Engineer: The target is a DUF493 domain-containing protein from Flavobacteriales, with this sequence: MEEFEGLKVQLEQTDFPQVYFFKFIVPNKNDNVARVSALYSSDTQVQMKPSSSGKFISMSAKQVMLSADEIISIYKKASAIEGIISL

The starting binder is a nanobody, numbered sequentially along its chain: QVQLQESGGGLVQPGGSLRLSCAASGFTSSDYYMGWFRQAPGKEREFVAASVWRIGITNYADSVKGRFTISTDNAKNTVYLQMNSLNSGDTAVYYCAAADVQEGSVVFEEEADYWGQGTQVTVSS

Predicted starting complex, target first:
């Protein structure tokens, strides 16, 4: 799959391990908060901010990542969530 | 100070195409989201498309998927919106928006930090 190839190339130009900043926006339904939180290790703190309408939730986290492939794996897993926006 | 300037709007026939441009200046960091919103008369401003400037990840509203394409030219600090197969529902003022990666987004208008003045797109029936 070529969707994340540009991201992979850019990440491979950086040093690891690194603290990576993830931001996802999900529809506020169907336990989407729990699904996104499960992408991270249990000690990662996730900040959440509902949209003004309450229909969406912005979820941000910083996590130590060991490789470009680990980062891409998180984006691939997140893409399975219906309505998710990856930033 | 970040400044955004849209161009490329105009009058177009149904089924036609337009390409919008947004020139950006004043970024002090490379960590900005950029995107497009639109506002039809009497409607709230709505999300159209967003690009993560450095990574090439793109996002689209369902109403424009397959018809609109967002792209960037990093050398010119410019984001584009290619609009194909236009219909009367696309008539609106189109706004370029930007937000700091850690504090905002360009998916919700209340999270966008910077706005252009807008460019009118009219699809005549």
């Amino acid at each position: 799959m070529e969707e994340f190839e540009g991201l992979k190339v850019q990440l491979e130009q950086t040093d690891f391990p690194q603290v990576y900043f993830f931001k996802f926006i999900v529809p506020n339904k169907n336990d989407n908060v729990a699904r996104v939180s499960a992408l991270y290790s249990s000690d990662t703190q996730v900040q959440m901010k509902p949209s003004s309408s309450g229909k969406f939730i912005s979820m941000s986290a910083k996590q130590v990542m060991l490789s470009a492939d680990e980062i891409i794996s998180i984006y691939k897993k997140a893409s399975a969530i219906e309505g998710i926006i990856s930033l | 100070q970040v400044q955004l300037q849209e161009s490329g709007g105009g009058l177009v026939q149904p089924g036609g195409s337009l390409r919008l441009s947004c020139a950006a200046s004043g970024f002090t960091s490379s960590d900005y989201y950029m995107g497009w919103f639109r506002q039809a008369p009497g409607k709230e401003r709505e999300f159209v498309a967003a690009s993560v400037w450095r990574i090439g990840i793109t996002n689209y509203a369902d109403s424009v998927k397959g018809r609109f394409t967002i792209s960037t030219d990093n050398a010119k600090n410019t984001v584009y919106l290619q609009m194909n197969s236009l219909n009367s529902g696309d008539t609106a003022v189109y706004y370029c928006a930007a937000a700091d990666v850690q504090e905002g987004s360009v998916v919700f208008e209340e999270e966008a930090d910077y706005w252009g003045q807008g460019t009118q797109v009219t699809v005549s029936s």

How does it sit?

Analyst: It has no reliably predicted placement on the target. All the structures and binding outcomes here are computed, not measured.

Engineer: Assess whether the binder mutation Phe108 to Tyr, in the CDR3 loop, damages binding.

Analyst: It doesn't; predicted binding is stable. Neither version settles into a clear position, so the starting design stays.

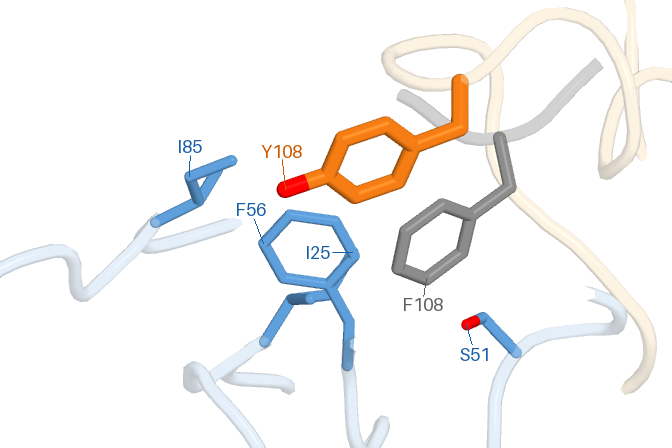
Phe108 to Tyr near target Ile25, Ser51 and Phe56, with old side chains gray, new ones orange and target residues blue. The close-ups each come from a single predicted structure, whose polar contacts are dashed; the text goes by what most predictions agree on, which may be fewer bonds.

Engineer: What consequence does Tyr33 to Glu, in CDR1, have?

Analyst: Essentially none for predicted binding. The placement remains uncertain, and Tyr33 stays.

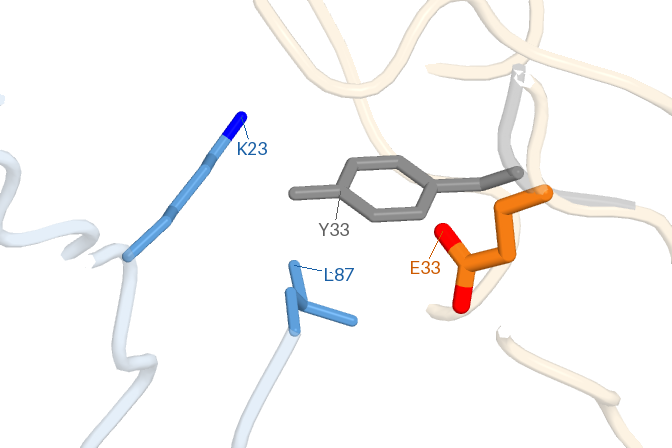
Tyr33 to Glu near target Lys23 and Leu87.

Engineer: Is binding worse or better with Asn59 to Leu, in CDR2?

Analyst: Better, as predicted, making this the current lead. The binder now has a defined position, with Leu59 grazing the target's Ile85 and Leu87. A nonpolar side chain suits those neighbors, though such light contact hardly explains the gain.

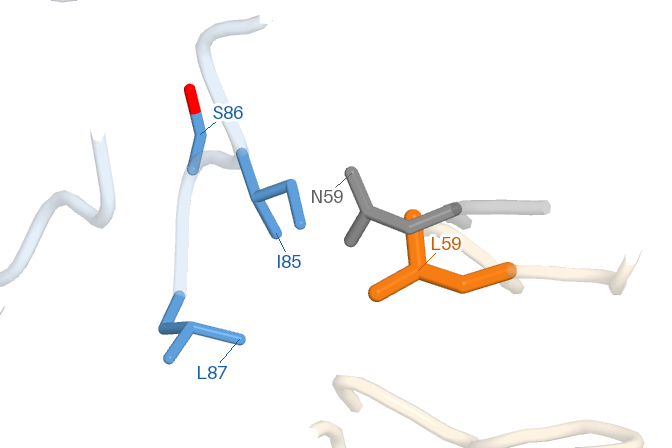
Asn59 to Leu near target Ile85, Ser86 and Leu87.

Engineer: Is the variant with Tyr33 to Thr and Leu59 to Phe stronger than the current lead?

Analyst: No, it is predicted to be equivalent, and is set aside. Phe59 rests against target Ile85 and Ser86, while Thr33 gives up tyrosine's contact with target Leu87. Gains and losses may cancel.

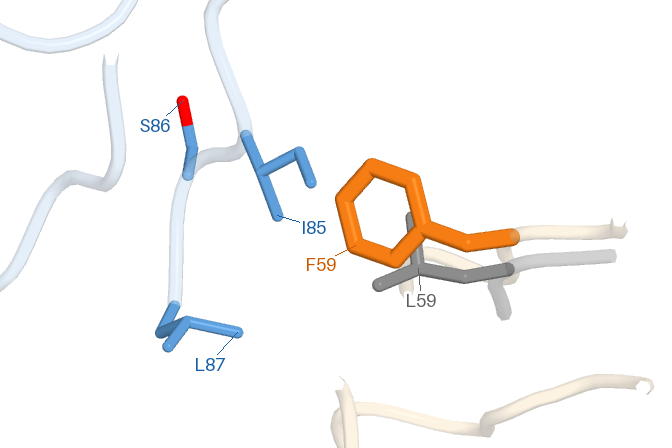
Leu59 to Phe near target Ile85, Ser86 and Leu87.

Engineer: Can you tell whether Ile55 to Thr in CDR2, with Gln102 to Leu in CDR3, damages the interface?

Analyst: Yes, predicted binding suffers badly, so both are dropped. Ile55 lies against target Leu7, Tyr75, Ser86 and Leu87, and Gln102 against Phe21; the variant has no dependable placement. Threonine may be too polar for that largely oily patch, but either mutation could be responsible.

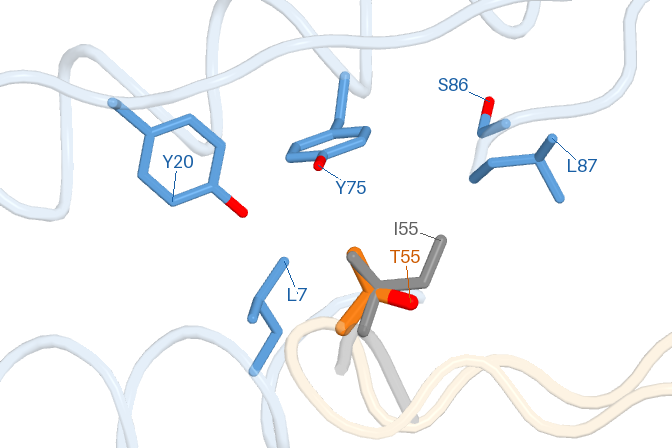
Ile55 to Thr near target Leu7, Tyr75 and Leu87.

Engineer: Does Gln102 to Glu loosen the binder's hold?

Analyst: No, the predicted hold becomes firmer, and this becomes the current lead. Glutamate keeps the contact with target Phe21 and adds a salt bridge to Lys62, both on strands. Its shape resembles glutamine's, so the charge probably supplies the benefit.

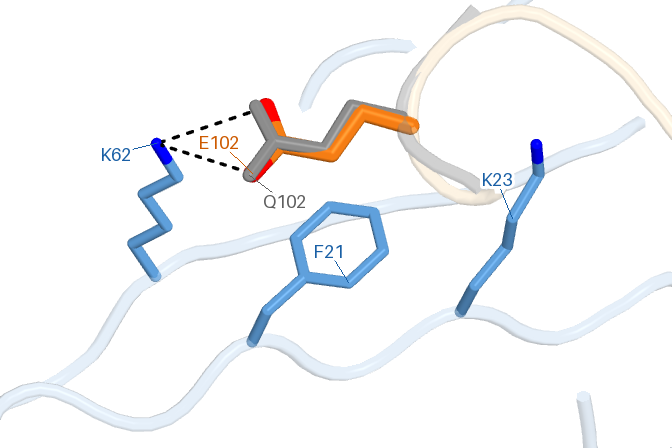
Gln102 to Glu near target Phe21 and Lys62.

Engineer: Assess whether Tyr33 to Arg, Phe108 to Ile and Glu110 to Asp together damage binding.

Analyst: They do; predicted binding falls sharply, and none is kept. In the current lead, Tyr33 touches target Leu87, Phe108 covers Ile25, Ser51 and Phe56, and Glu110 hydrogen-bonds to Ser52. The variant cannot be placed with confidence. Shorter side chains at 108 and 110 may fall short, though no single culprit is isolated.

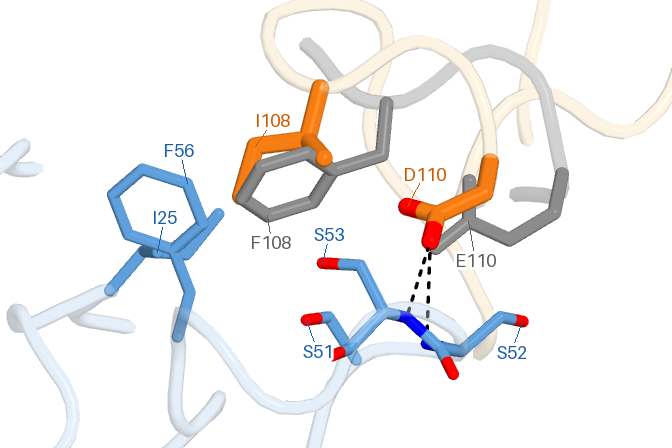
Phe108 to Ile and Glu110 to Asp near target Ile25, Ser52 and Phe56.

Engineer: What consequence does Val52 to Arg, in CDR2, have?

Analyst: Predicted binding becomes stronger, so the current lead gains Arg52. Valine touches only target Leu87. Arginine adds hydrogen bonds to Tyr20, Tyr75 and the backbone of Phe21 and Leu87, taking over those backbone bonds from the binder's Arg54. The binder's Ile57 also settles against target Leu7, Tyr75 and Leu87.

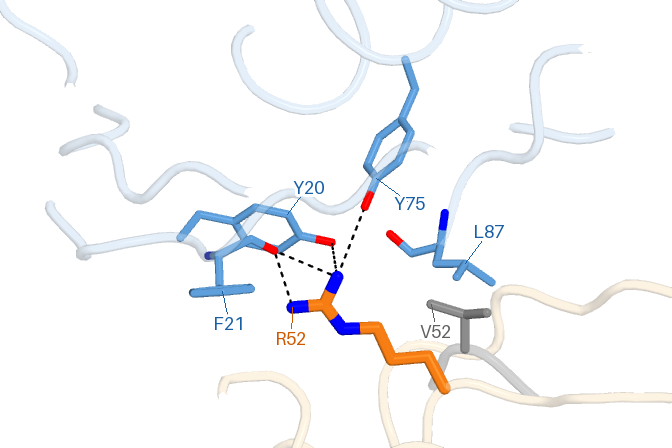
Val52 to Arg near target Tyr20, Phe21, Tyr75 and Leu87, with the old binder laid onto the new pose.

Engineer: Is binding worse or better with Arg52 to Gln?

Analyst: Far worse in the prediction, so Arg52 stays. Glutamine makes no lasting target contact. It probably lacks the reach and the several hydrogen-bond donors that let arginine join these partners.

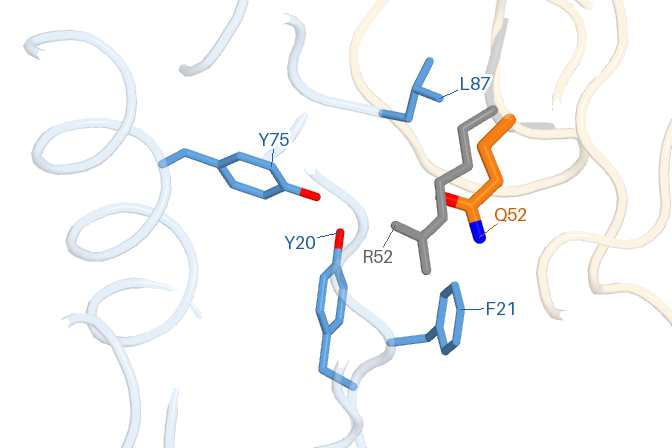
Arg52 to Gln near target Tyr20, Phe21, Tyr75 and Leu87.

Engineer: Is the variant with Tyr33 to Phe and Asp113 to Gln, in CDR3, a stronger binder?

Analyst: Yes, it is predicted to be stronger, and becomes the current lead. Phe33 keeps target Leu87 and also leans on Lys23. Position 113 stays clear of the target either way, although its lost charge could matter indirectly, so credit is unresolved.

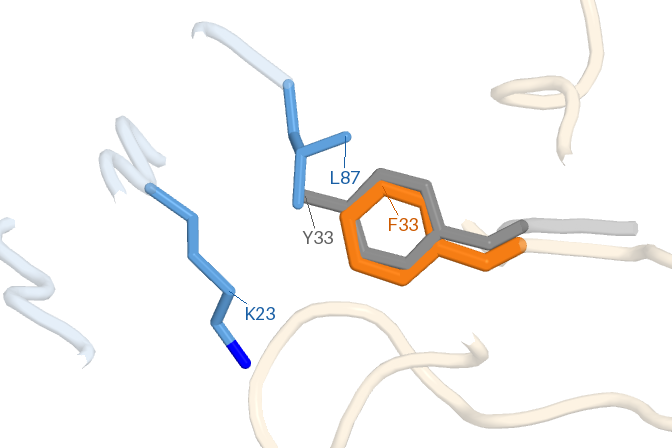
Tyr33 to Phe near target Lys23 and Leu87.

Engineer: Can you tell whether Asp31 to Ser in CDR1, Phe33 to Glu, and Ser105 to Asn in CDR3 damage the interface?

Analyst: Yes, binding likely suffers, and all are discarded. Position 31 makes no consistent contact, and Asn105, like serine, only brushes the target. Glu33 gains a salt bridge to target Lys23, but the binder's Arg52 loses Tyr20. A new charge pair evidently need not improve the whole interface.

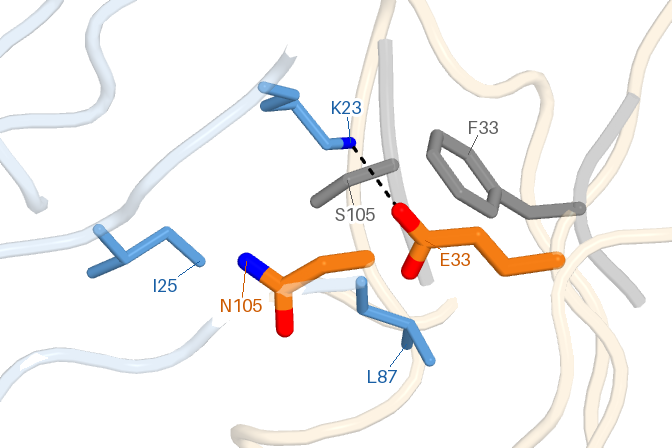
Phe33 to Glu and Ser105 to Asn near target Lys23, Ile25 and Leu87.

Engineer: Does Phe33 to Leu reduce the hold?

Analyst: No, the predicted hold is about the same, and Phe33 stays. Leucine keeps target Leu87 but loses Lys23, suggesting the ring is dispensable.

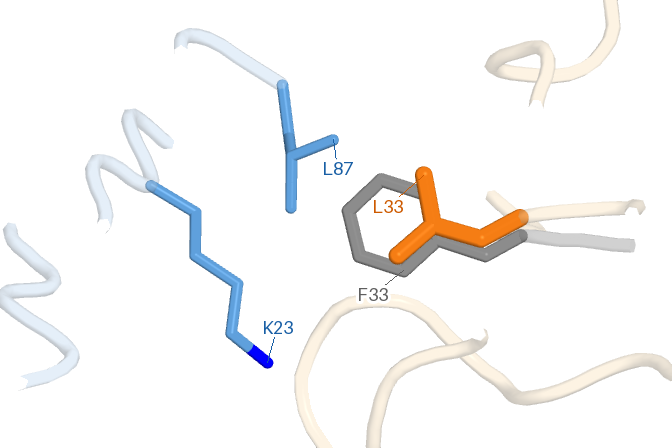
Phe33 to Leu near target Lys23 and Leu87.

Engineer: Assess whether Leu59 to Asn, with Ser105 to Tyr, damages binding.

Analyst: It doesn't; predicted binding improves, and both enter the current lead. Serine only skims target Lys23, whereas Tyr105 spreads across Lys23, Ile25, Ser58 and Leu87, plausibly filling unused surface. The restored Asn59 trades contact with Ile85 for a hydrogen bond to Ser86's backbone, and the binder's Glu111 gains a salt bridge to target Lys49. Neither mutation earns sole credit.

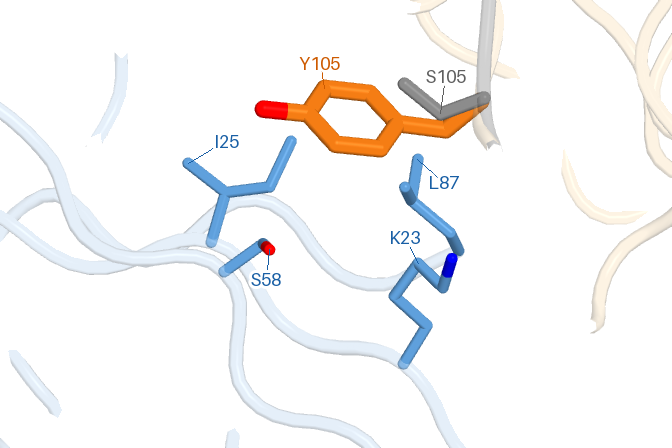
Ser105 to Tyr near target Lys23, Ile25, Ser58 and Leu87.

Engineer: What consequence do Arg52 to Lys, Glu102 to Trp and Tyr105 to Leu have together?

Analyst: Predicted binding becomes much weaker, so the current lead stands. Of arginine's hydrogen bonds, Lys52 retains only the one to target Phe21's backbone. Trp102 touches more surface but loses the Lys62 salt bridge, and Leu105 reaches only Ile25. Each loss could contribute.

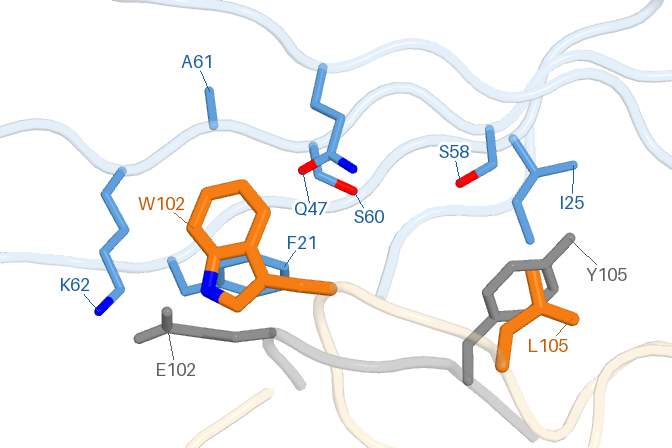
Glu102 to Trp and Tyr105 to Leu near target Phe21, Ile25 and Lys62.

Engineer: Is binding worse or better with Arg52 to Tyr, Ile55 to Val and, in CDR3, Val101 to Lys?

Analyst: Worse, as modelled, and none is carried forward. Tyr52 loses all of arginine's contacts, the likeliest cause. Val55 still meets the target's helical Leu11, and Lys101 preserves both the Phe21 contact and a backbone hydrogen bond to Lys23.

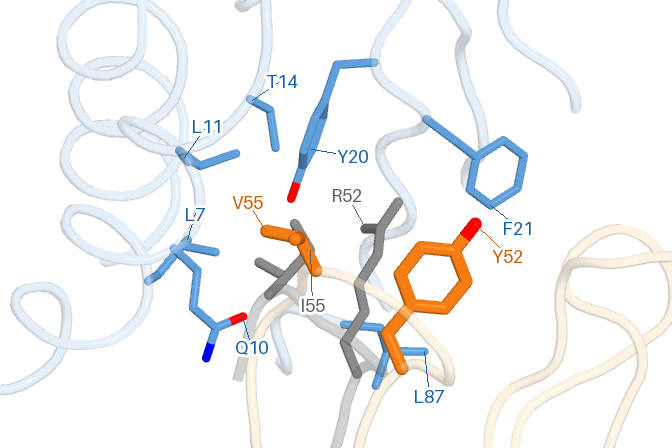
Arg52 to Tyr and Ile55 to Val near target Leu11, Tyr20 and Phe21.

Engineer: Is the variant with Asn59 to Lys, Tyr105 to Asn and Glu111 to Lys stronger than the current lead?

Analyst: No, it is predicted to be far weaker, and is dropped. With no clear placement, it shows neither Asn59's hydrogen bond, Tyr105's broad contact nor Glu111's salt bridge. Lys111 might repel target Lys49, but the effects cannot be separated.

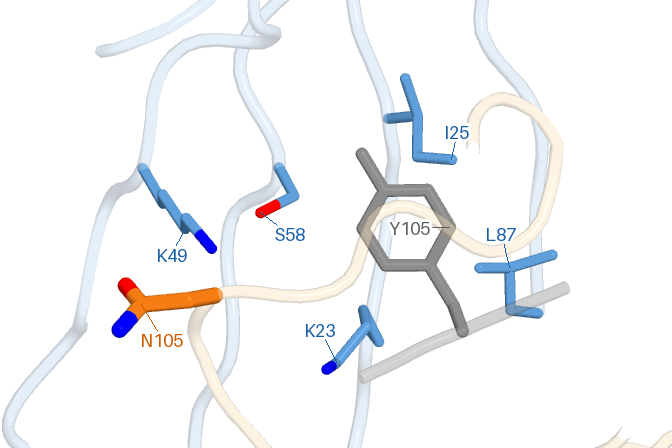
Tyr105 to Asn near target Lys23, Ile25 and Leu87, with the variant laid onto the earlier design's pose.

Engineer: Can you tell whether Phe33 to Thr, with Asn59 to His, damages the interface?

Analyst: No, binding likely holds, though the current lead stays. Thr33 keeps target Leu87 but loses Lys23, and His59 swaps the Ser86 bond for contact with Ile85. The binder's Arg52 loses its bonds to both target tyrosines, so those may be individually expendable.

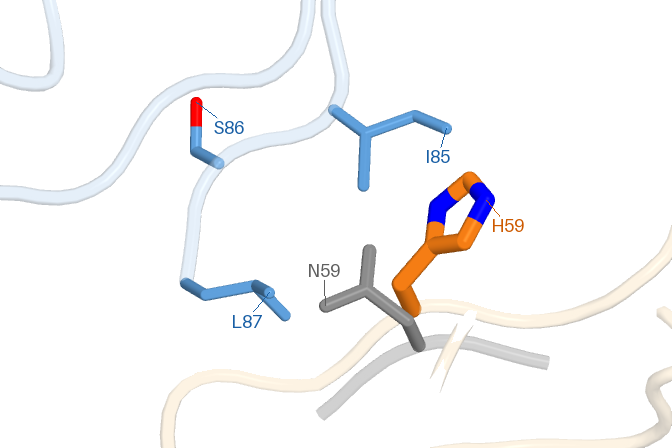
Asn59 to His near target Ile85, Ser86 and Leu87.

Engineer: Do Trp53 to Val and Arg54 to Leu in CDR2, with Val101 to Leu, reduce the hold?

Analyst: No, the predicted hold becomes firmer, and all are kept. Position 53 remains off the target, 54 still grazes Gln10, and Leu101 repeats valine's contacts with Phe21 and Lys23. The binder's Ile55 gains target Leu7 while Arg52 loses Tyr75. These contacts leave the improvement largely unexplained.

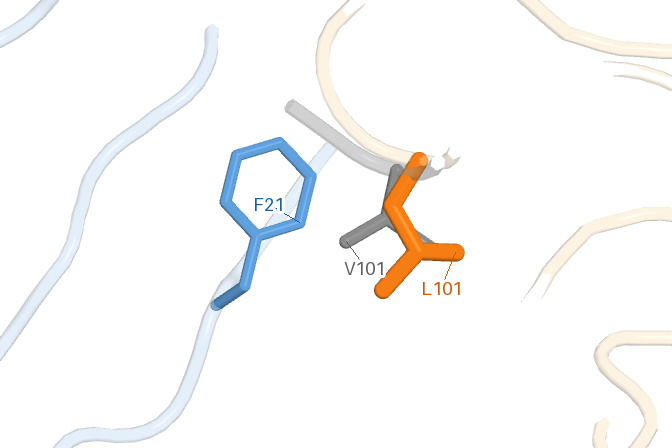
Val101 to Leu near target Phe21.

Engineer: Which design is best overall?

Analyst: The one from that last trial, with a confidently modelled interface and far better predicted binding than the start: QVQLQESGGGLVQPGGSLRLSCAASGFTSSDYFMGWFRQAPGKEREFVAASRVLIGITNYADSVKGRFTISTDNAKNTVYLQMNSLNSGDTAVYYCAAADLEEGYVVFEEEAQYWGQGTQVTVSS

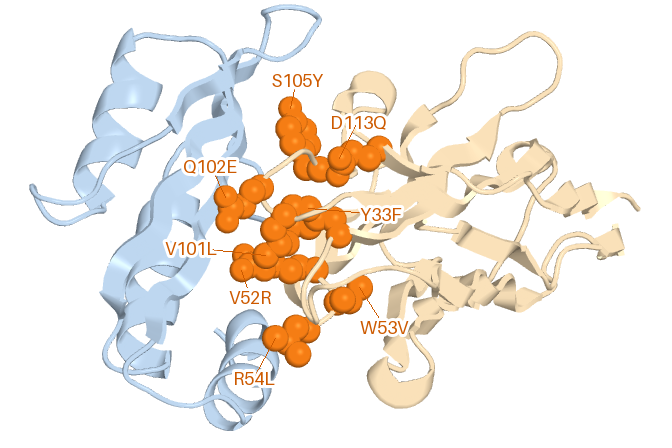
The final complex, target pale blue and binder pale orange, with side chains that differ from the start as orange spheres.

Engineer: What does this target want from a binder?

Analyst: In CDR2, the predictions favor arginine at 52, bonding to target Tyr20 and the backbone of Phe21 and Leu87. Beside it, nonpolar Ile55 and Ile57 cover the helical Leu7, Leu11 and Tyr75.

In CDR3, they favor glutamate at 102, paired with target Lys62, and aromatic rings at 105 and 108 around target Ile25. The backbone at 101 and 104 hydrogen-bonds to target Lys23. Positions 33 and 59 tolerate several side chains.

The clearest thing to avoid is replacing Arg52. The predictions also discourage a polar residue at 55, smaller ones at 105 or 108, and lysine at 111, though that evidence comes only from combined mutations.